# Shaping a nanobody for a Pseudonocardia regulator

An aspartate, one helical turn from an arginine, marks the site studied here on a helix-turn-helix transcriptional regulator from Pseudonocardia. All structures and binding effects below are predicted by computation, not measured.

Target: MGRPDGVAHDGCPIARTSALLRDSWTVLVVRDLGDGLHRFDDLVAHLGISRTVLAGRLAELVAVGAVERVDYREPGSRRRQEYHLTAAGEELGPVLAAMGTWGRRHLPRALPRTGRARRLPSAPRTG

Starting nanobody: QVQLQESGGGLVQAGGSLRLSCAASGSISDLIFMGWYRQAPGKEREFVAGIYDNGFTLYADSVKGRFTISRDNDTVYLQMNSLKPEDTAVYYCAAGTGVWGRRPELQDYWGQGTQVTVSS

Modelled complex:
């Protein structure tokens, strides 16, 4: 949610979906979850994302029902939490793939001048 | 529409190295992911390593730290170091348009495979 207005209303399903997906970290978290990274620390290590940002992105995904948090206990009593895509979350895969296909065809990479156009420091492109 | 051609397989002693290459050709503009799977005799095909079109990489735990995936345009390379007899398998290049590269059912294109044999 980068804007103070407009995004707060819930009249347009596209607007609500884009508010969820506007952040490249959210896209990467969904990708990693679908690729089988379920533990908070594994997501931090793989993405290089700050713990505060990851916690916020996971909380948003849980709140909309795309991700569920599961408490897990191994024999030997170590408690841990895993995050898993729900059936609704699995439906984000085709959405992100379509966004990537369109972006690759129509939004070419710009020439590298500051490093931003070549590679985003906080998140990679999805498509 | 998309053809994948592997190369670089062979016979090597344990502890040795090999570099696999996978060249993609055809209608490759929609590919998001390219990567490697392997299949040993009598076992299921398993994910090895892969790379997304933005450079993001994935590795199976069994190869992490020993194998390195990289990409140069439409060619993907797998540098395999510290090879073990357990790495013996047919290695398959795979590519897809989905966002989850570790899921074999989401890969649209497969190469014919290249044999890697690691002798003890």
């Amino acid at each position: 949610m980068g804007r103070p207005d407009g995004v707060a209303h819930d009249g347009c399903p596209i607007a609500r979906t884009s508010a969820l997906l506007r952040d490249s970290w959210t896209v990467l978290v969904v990708r990693d979850l679908g690729d089988g990274l379920h533990r908070f620390d594994d997501l931090v290590a793989h993405l290089g994302i700050s713990r505060t940002v990851l916690a916020g992105r996971l909380a948003e995904l849980v709140a909309v029902g795309a991700v569920e948090r599961v408490d897990y206990r191994e024999p030997g009593s170590r408690r841990r939490q895993e995050y898993h895509l729900t059936a609704a979350g699995e439906e984000l895969g085709p959405v992100l793939a379509a966004m990537g296909t369109w972006g690759r065809r129509h939004l070419p990479r710009a020439l590298p001048r500051t490093g931003r156009a070549r590679r985003l420091p906080s998140a990679p492109r999805t498509g | 529409q998309v053809q994948l051609q592997e190369s670089g397989g062979g016979l090597v002693q344990a502890g040795g190295s090999l570099r696999l290459s996978c060249a993609a050709s055809g209608s490759i503009s929609d590919l998001i992911f390219m990567g490697w799977y392997r299949q040993a005799p009598g076992k299921e095909r398993e994910f090895v390593a892969g790379i997304y079109d933005n450079g993001f990489t994935l590795y199976a735990d069994s190869v992490k730290g020993r194998f390195t995936i990289s990409r140069d345009n439409d060619t993907v390379y797998l540098q395999m170091n510290s090879l073990k007899p357990e790495d013996t398998a047919v290695y398959y290049c795979a590519a897809g348009t989905g966002v989850w590269g570790r899921r074999p059912e989401l890969q649209d294109y497969w190469g014919q495979g290249t044999q890697v044999t690691v002798s003890s």

Numbering is sequential along each chain. Every change is made in the nanobody, on the parent sequence, meaning the best design so far.

1. What follows from N to I at position 54 (CDR2) and G to P at 101 (CDR3)? N54 grazes target R31, and G101's backbone hydrogen-bonds to target D35. The design ranks far lower, with no reliable pose. Proline lacks an amide hydrogen and stiffens the backbone, which may disrupt the D35 bond.

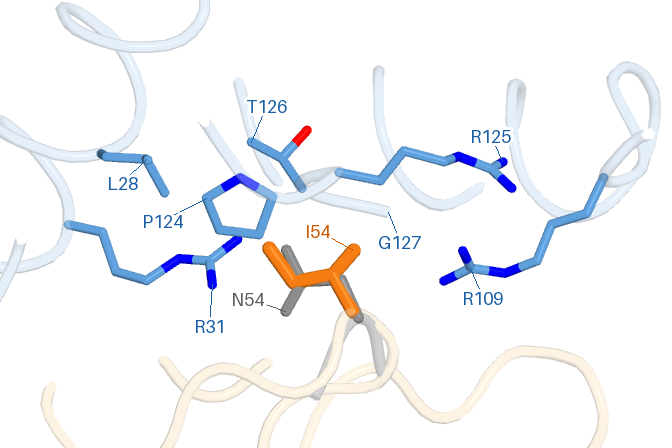
N to I at 54 on the parent's pose, near target L28 and R31 (old side chain gray, new orange, target blue). Dashes in these pictures mark polar contacts in a single prediction; the text goes by what most predictions agree on, which may be fewer bonds.

2. How about L to F at position 31 (CDR1) and F to Y at 56 (CDR2)? L31's backbone hydrogen-bonds to target R104, while F56 brushes target R31, H46 and L47. This ranks lower. F31 only skims R104, Y56 rests on target L37, and the nanobody shifts. Its T97 reaches target G100, but S29 and D53 lose bonds to R104, and T57 to H46, probably the greater cost.

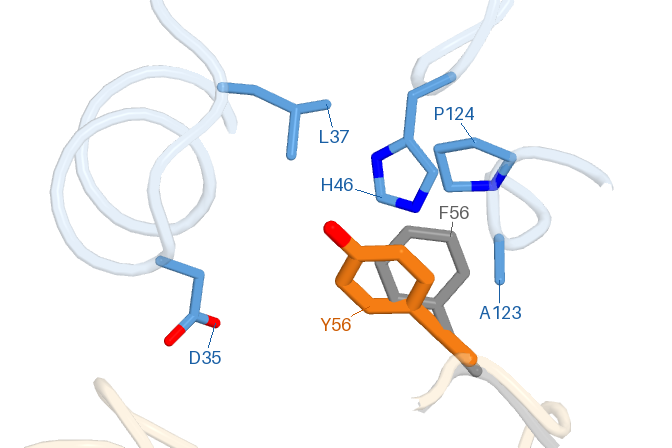
F to Y at 56, with the parent on the new pose, near target L37 and H46.

3. Can a hydroxyl move, with Y to F at position 52 (CDR2) and F to Y at 56? Y52 lies against target R31 and hydrogen-bonds to D35; F56 makes only glancing contact. The ranking falls far lower, and no dependable pose emerges. Phenylalanine's inability to bond to D35 is a plausible cause.

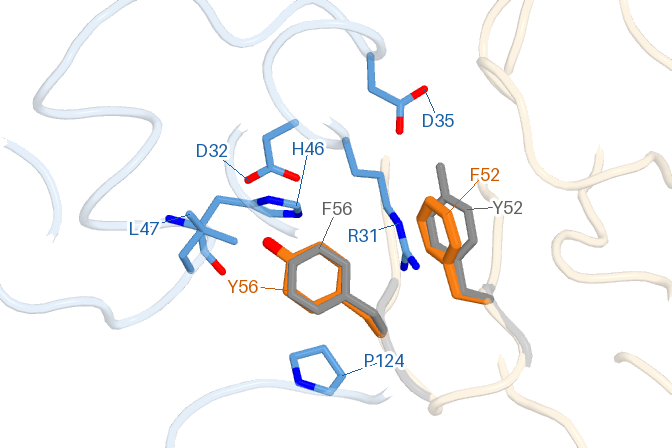
Y to F at 52 and F to Y at 56 on the parent's pose, near target R31 and D35.

4. What of D to N at position 53 (CDR2) and R to S at 102 (CDR3)? D53 forms a salt bridge with target R104 and a backbone hydrogen bond to R109. R102 lies against target D35, with hydrogen bonds involving each one's backbone. The pair ranks higher and becomes the parent sequence. N53 merely grazes R104, but S102 keeps its backbone bond and now hydrogen-bonds to the D35 side chain, which may outweigh that loss.

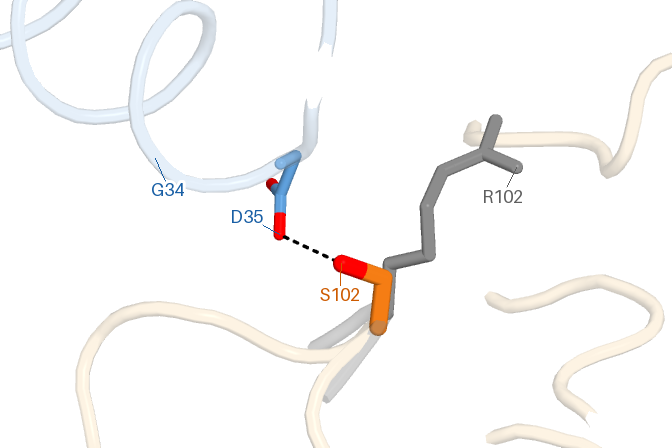
R to S at 102, beside target G34 and D35.

5. How do F to W at position 56 and R to E at 103 (CDR3) fare? F56 now rests on target L28 and L47. R103 lies on target G34, hydrogen-bonds to its backbone and forms a salt bridge with E90. The design ranks far lower and cannot be placed reliably. Glutamate would likely repel E90, though the bulkier tryptophan may contribute.

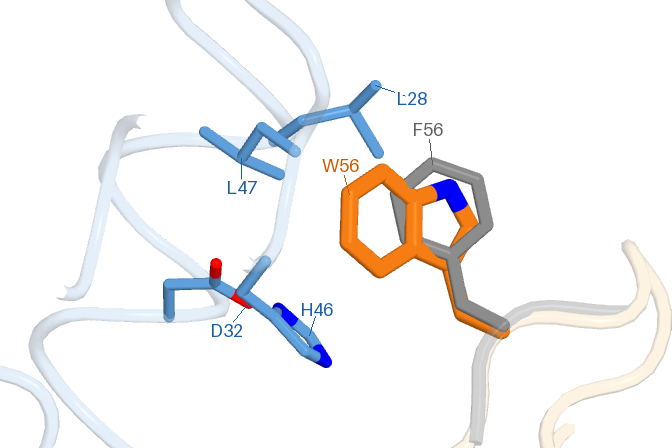
F to W at 56 on the parent's pose, near target L28 and L47.

6. What about L to Y at position 31 and L to K at 58 (CDR2)? L31 now just brushes target R104, and L58 leans on D35. A far lower ranking results, without a trustworthy pose. Lysine might seem to suit an aspartate, but leucine's shape may matter more.

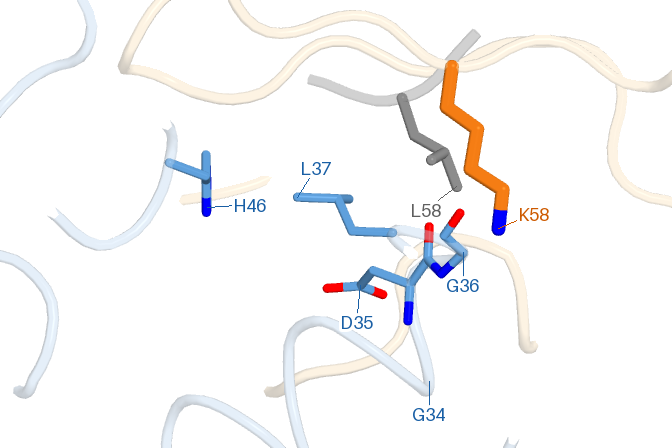
L to K at 58, near target D35, L37 and H46.

7. What comes of L to M at position 31 and N back to D at 53? Both old residues only skim target R104. This design ranks higher and is carried forward. M31 remains peripheral, while D53 regains the R104 salt bridge and its backbone bond to target R109, so the restored charge is the likelier explanation.

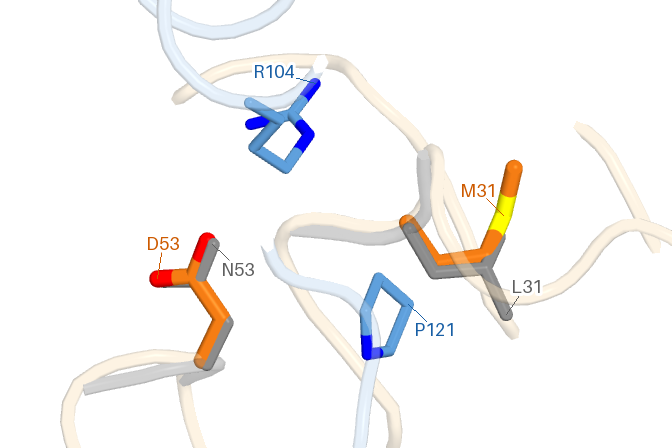
L to M at 31 and N to D at 53, with the parent on the new pose, near target R104.

8. How does CDR3 take W to N at position 100 and G to K at 101? W100 nestles among target R31, G34, D35, L85, E90 and G93, hydrogen-bonding to the backbone of V30 and R31. G101's backbone bonds to D35. The design ranks far lower, its pose unresolved. Asparagine probably cannot fill the space, and lysine may crowd the loop.

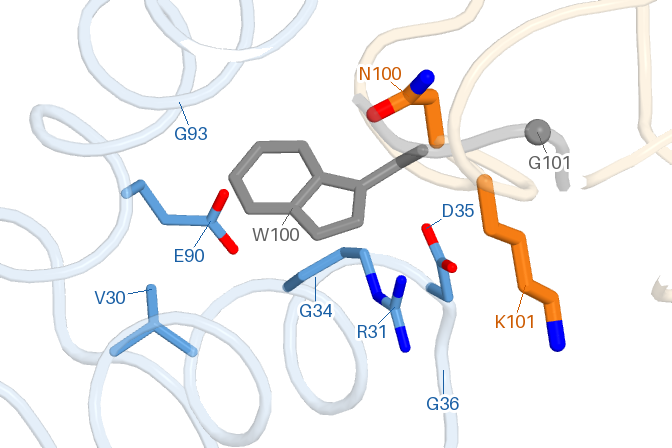
W to N at 100 and G to K at 101, near target R31, D35 and E90.

9. What happens with D to N at position 53 and R to I at 103? D53 pairs with target R104, and R103 with E90 and G34. The result ranks far lower and yields no credible pose. Design 4 tolerated N53, so suspicion falls on isoleucine, which offers neither charge nor side-chain hydrogen bonds.

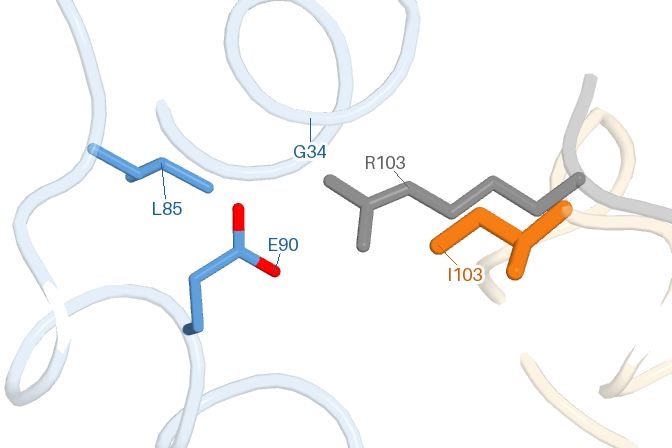
R to I at 103 on the parent's pose, near target G34 and E90.

10. Does it matter to change N to D at position 54 and F to Y at 56? N54 now hydrogen-bonds to target R31, and F56 rests on L28 and L47. The design ranks about level, so the parent sequence stays. D54 forms a salt bridge with R31 and Y56 adds target H46; these contacts do not explain the lack of gain.

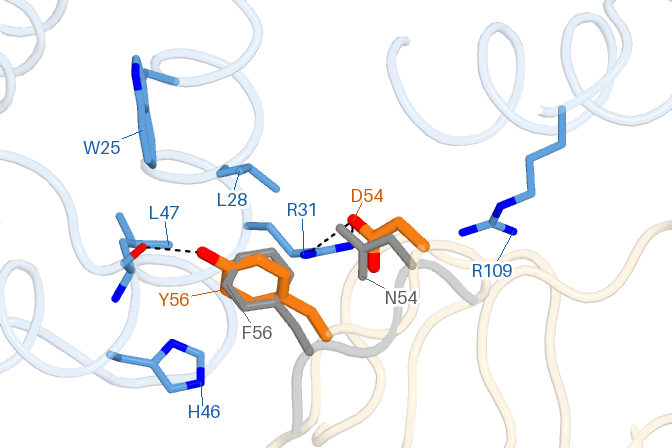
N to D at 54 and F to Y at 56, near target R31 and H46.

11. How about S to N at position 29 (CDR1) and L to V at 58? S29 grazes target R104, and L58 leans on D35. Ranking far lower, the design has no reliable pose. Valine may be too short to cover D35, though neither change is tested alone.

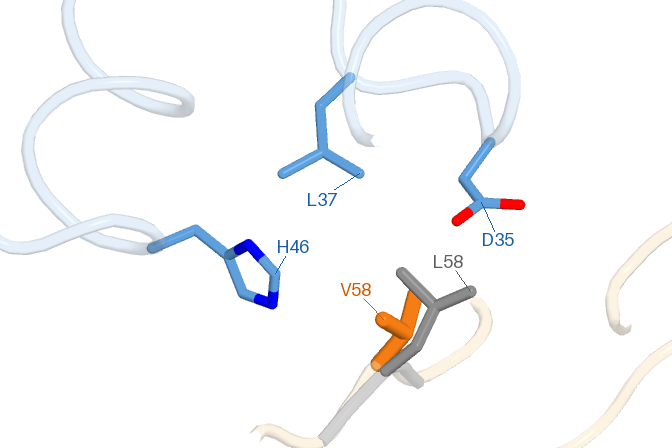
L to V at 58 on the parent's pose, near target D35.

12. What do Y to P at position 52 and F to Y at 56 do? Y52 engages target R31 and D35, and F56 rests on L28 and L47. They rank lower. In a shifted pose, P52 makes no lasting contact, while Y56 meets target R31 and H46 and hydrogen-bonds to D32. D53 trades its earlier bonds for a salt bridge with R109, and N54 releases R31. Design 10 tolerated Y56, which points to the loss of Y52.

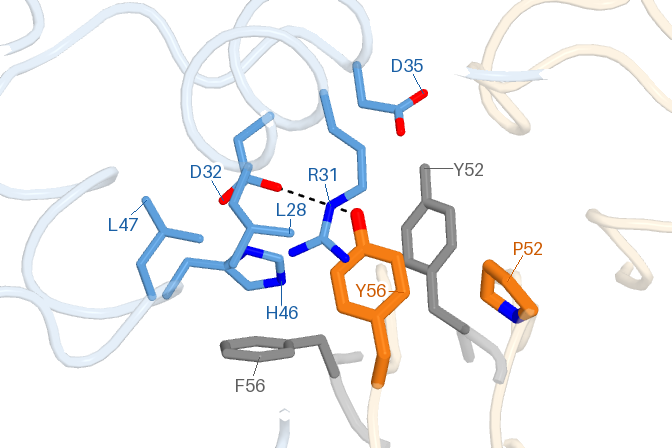
Y to P at 52 and F to Y at 56, near target R31, D32 and D35.

13. What follows from F to D at position 56 and V to I at 99 (CDR3)? F56 rests on target L28 and L47, and V99 on R31, G93 and L96. The design ranks higher and becomes the parent sequence. I99 keeps the same neighbours, and as the pose shifts, D56 forms a salt bridge with R31 while N54 lets go. Charge pairing, fuller packing or both may be responsible.

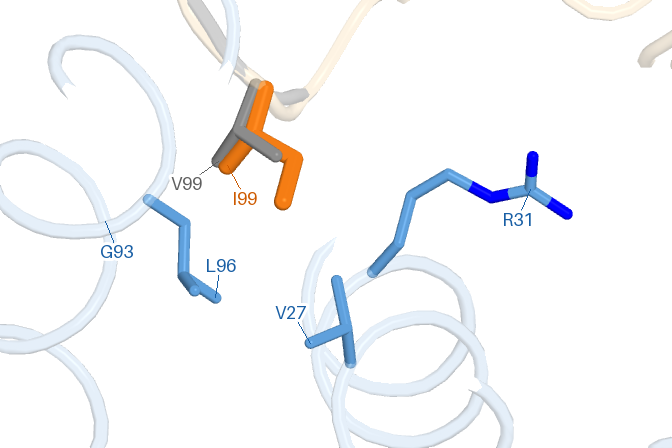
V to I at 99, near target R31, G93 and L96.

14. How do L to R at position 58 and W to T at 100 compare? L58 covers target D35, and W100 spans from R31 to E90. This ranks far lower, with no convincing placement. Threonine probably leaves much of the tryptophan's space empty, and arginine may fit poorly too.

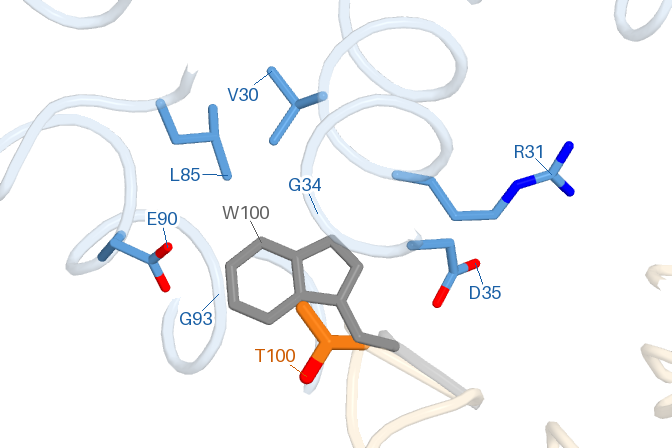
W to T at 100 on the parent's pose, near target R31, L85 and E90.

15. What of N to G at position 54 and W to G at 100? N54 brushes target L28 and R31, while W100 holds its broad contact. The design ranks far lower. G54 only grazes target R125, and G100 only D35. The nanobody shifts, its Y52 settling on D35 and its D30 losing a backbone bond to R104. The missing tryptophan ring is the likeliest cause.

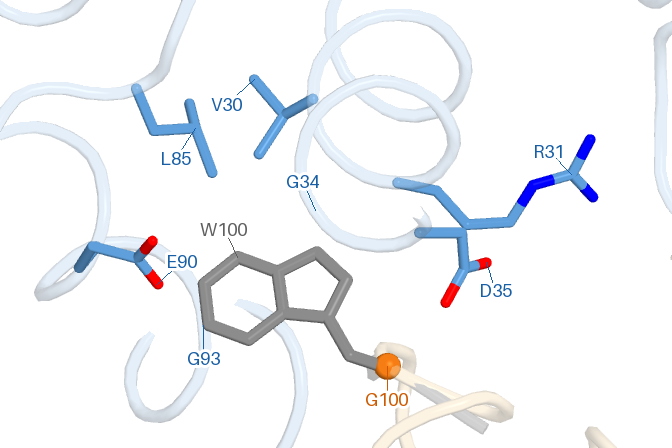
W to G at 100, near target R31, D35 and E90.

Design 13 is the best overall, ranking far higher than the start with a confidently predicted interface. It carries M31, D56, I99 and S102.

Final nanobody: QVQLQESGGGLVQAGGSLRLSCAASGSISDMIFMGWYRQAPGKEREFVAGIYDNGDTLYADSVKGRFTISRDNDTVYLQMNSLKPEDTAVYYCAAGTGIWGSRPELQDYWGQGTQVTVSS

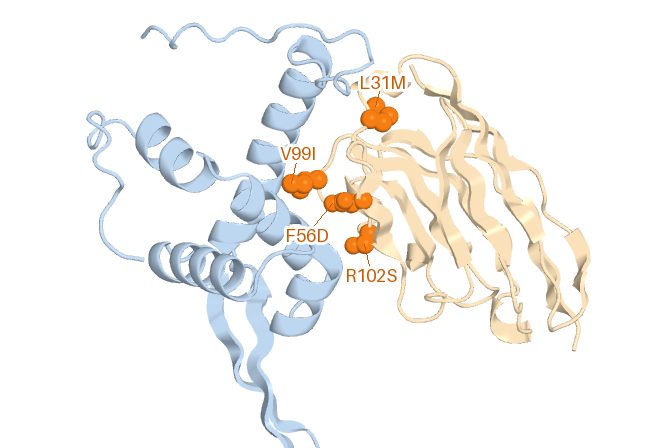
The final complex, target pale blue and nanobody pale orange, with side chains that differ from the start as orange spheres.

The predictions favor a large aromatic, tryptophan, at nanobody position 100, between target R31, G34, L85 and E90, with hydrophobic isoleucine at 99 against L96. Around target D35 they favor tyrosine at 52, leucine at 58, glycine at 101 and a small hydroxyl at 102. They also favor complementary charges: aspartates at 53 and 56 for target R104 and R31, and arginine at 103 for target E90. Because changes come in pairs, individual credit remains an inference, but the predictions argue against shrinking W100, replacing Y52, L58 or G101, removing the positive charge at 103, or placing an aromatic at 31.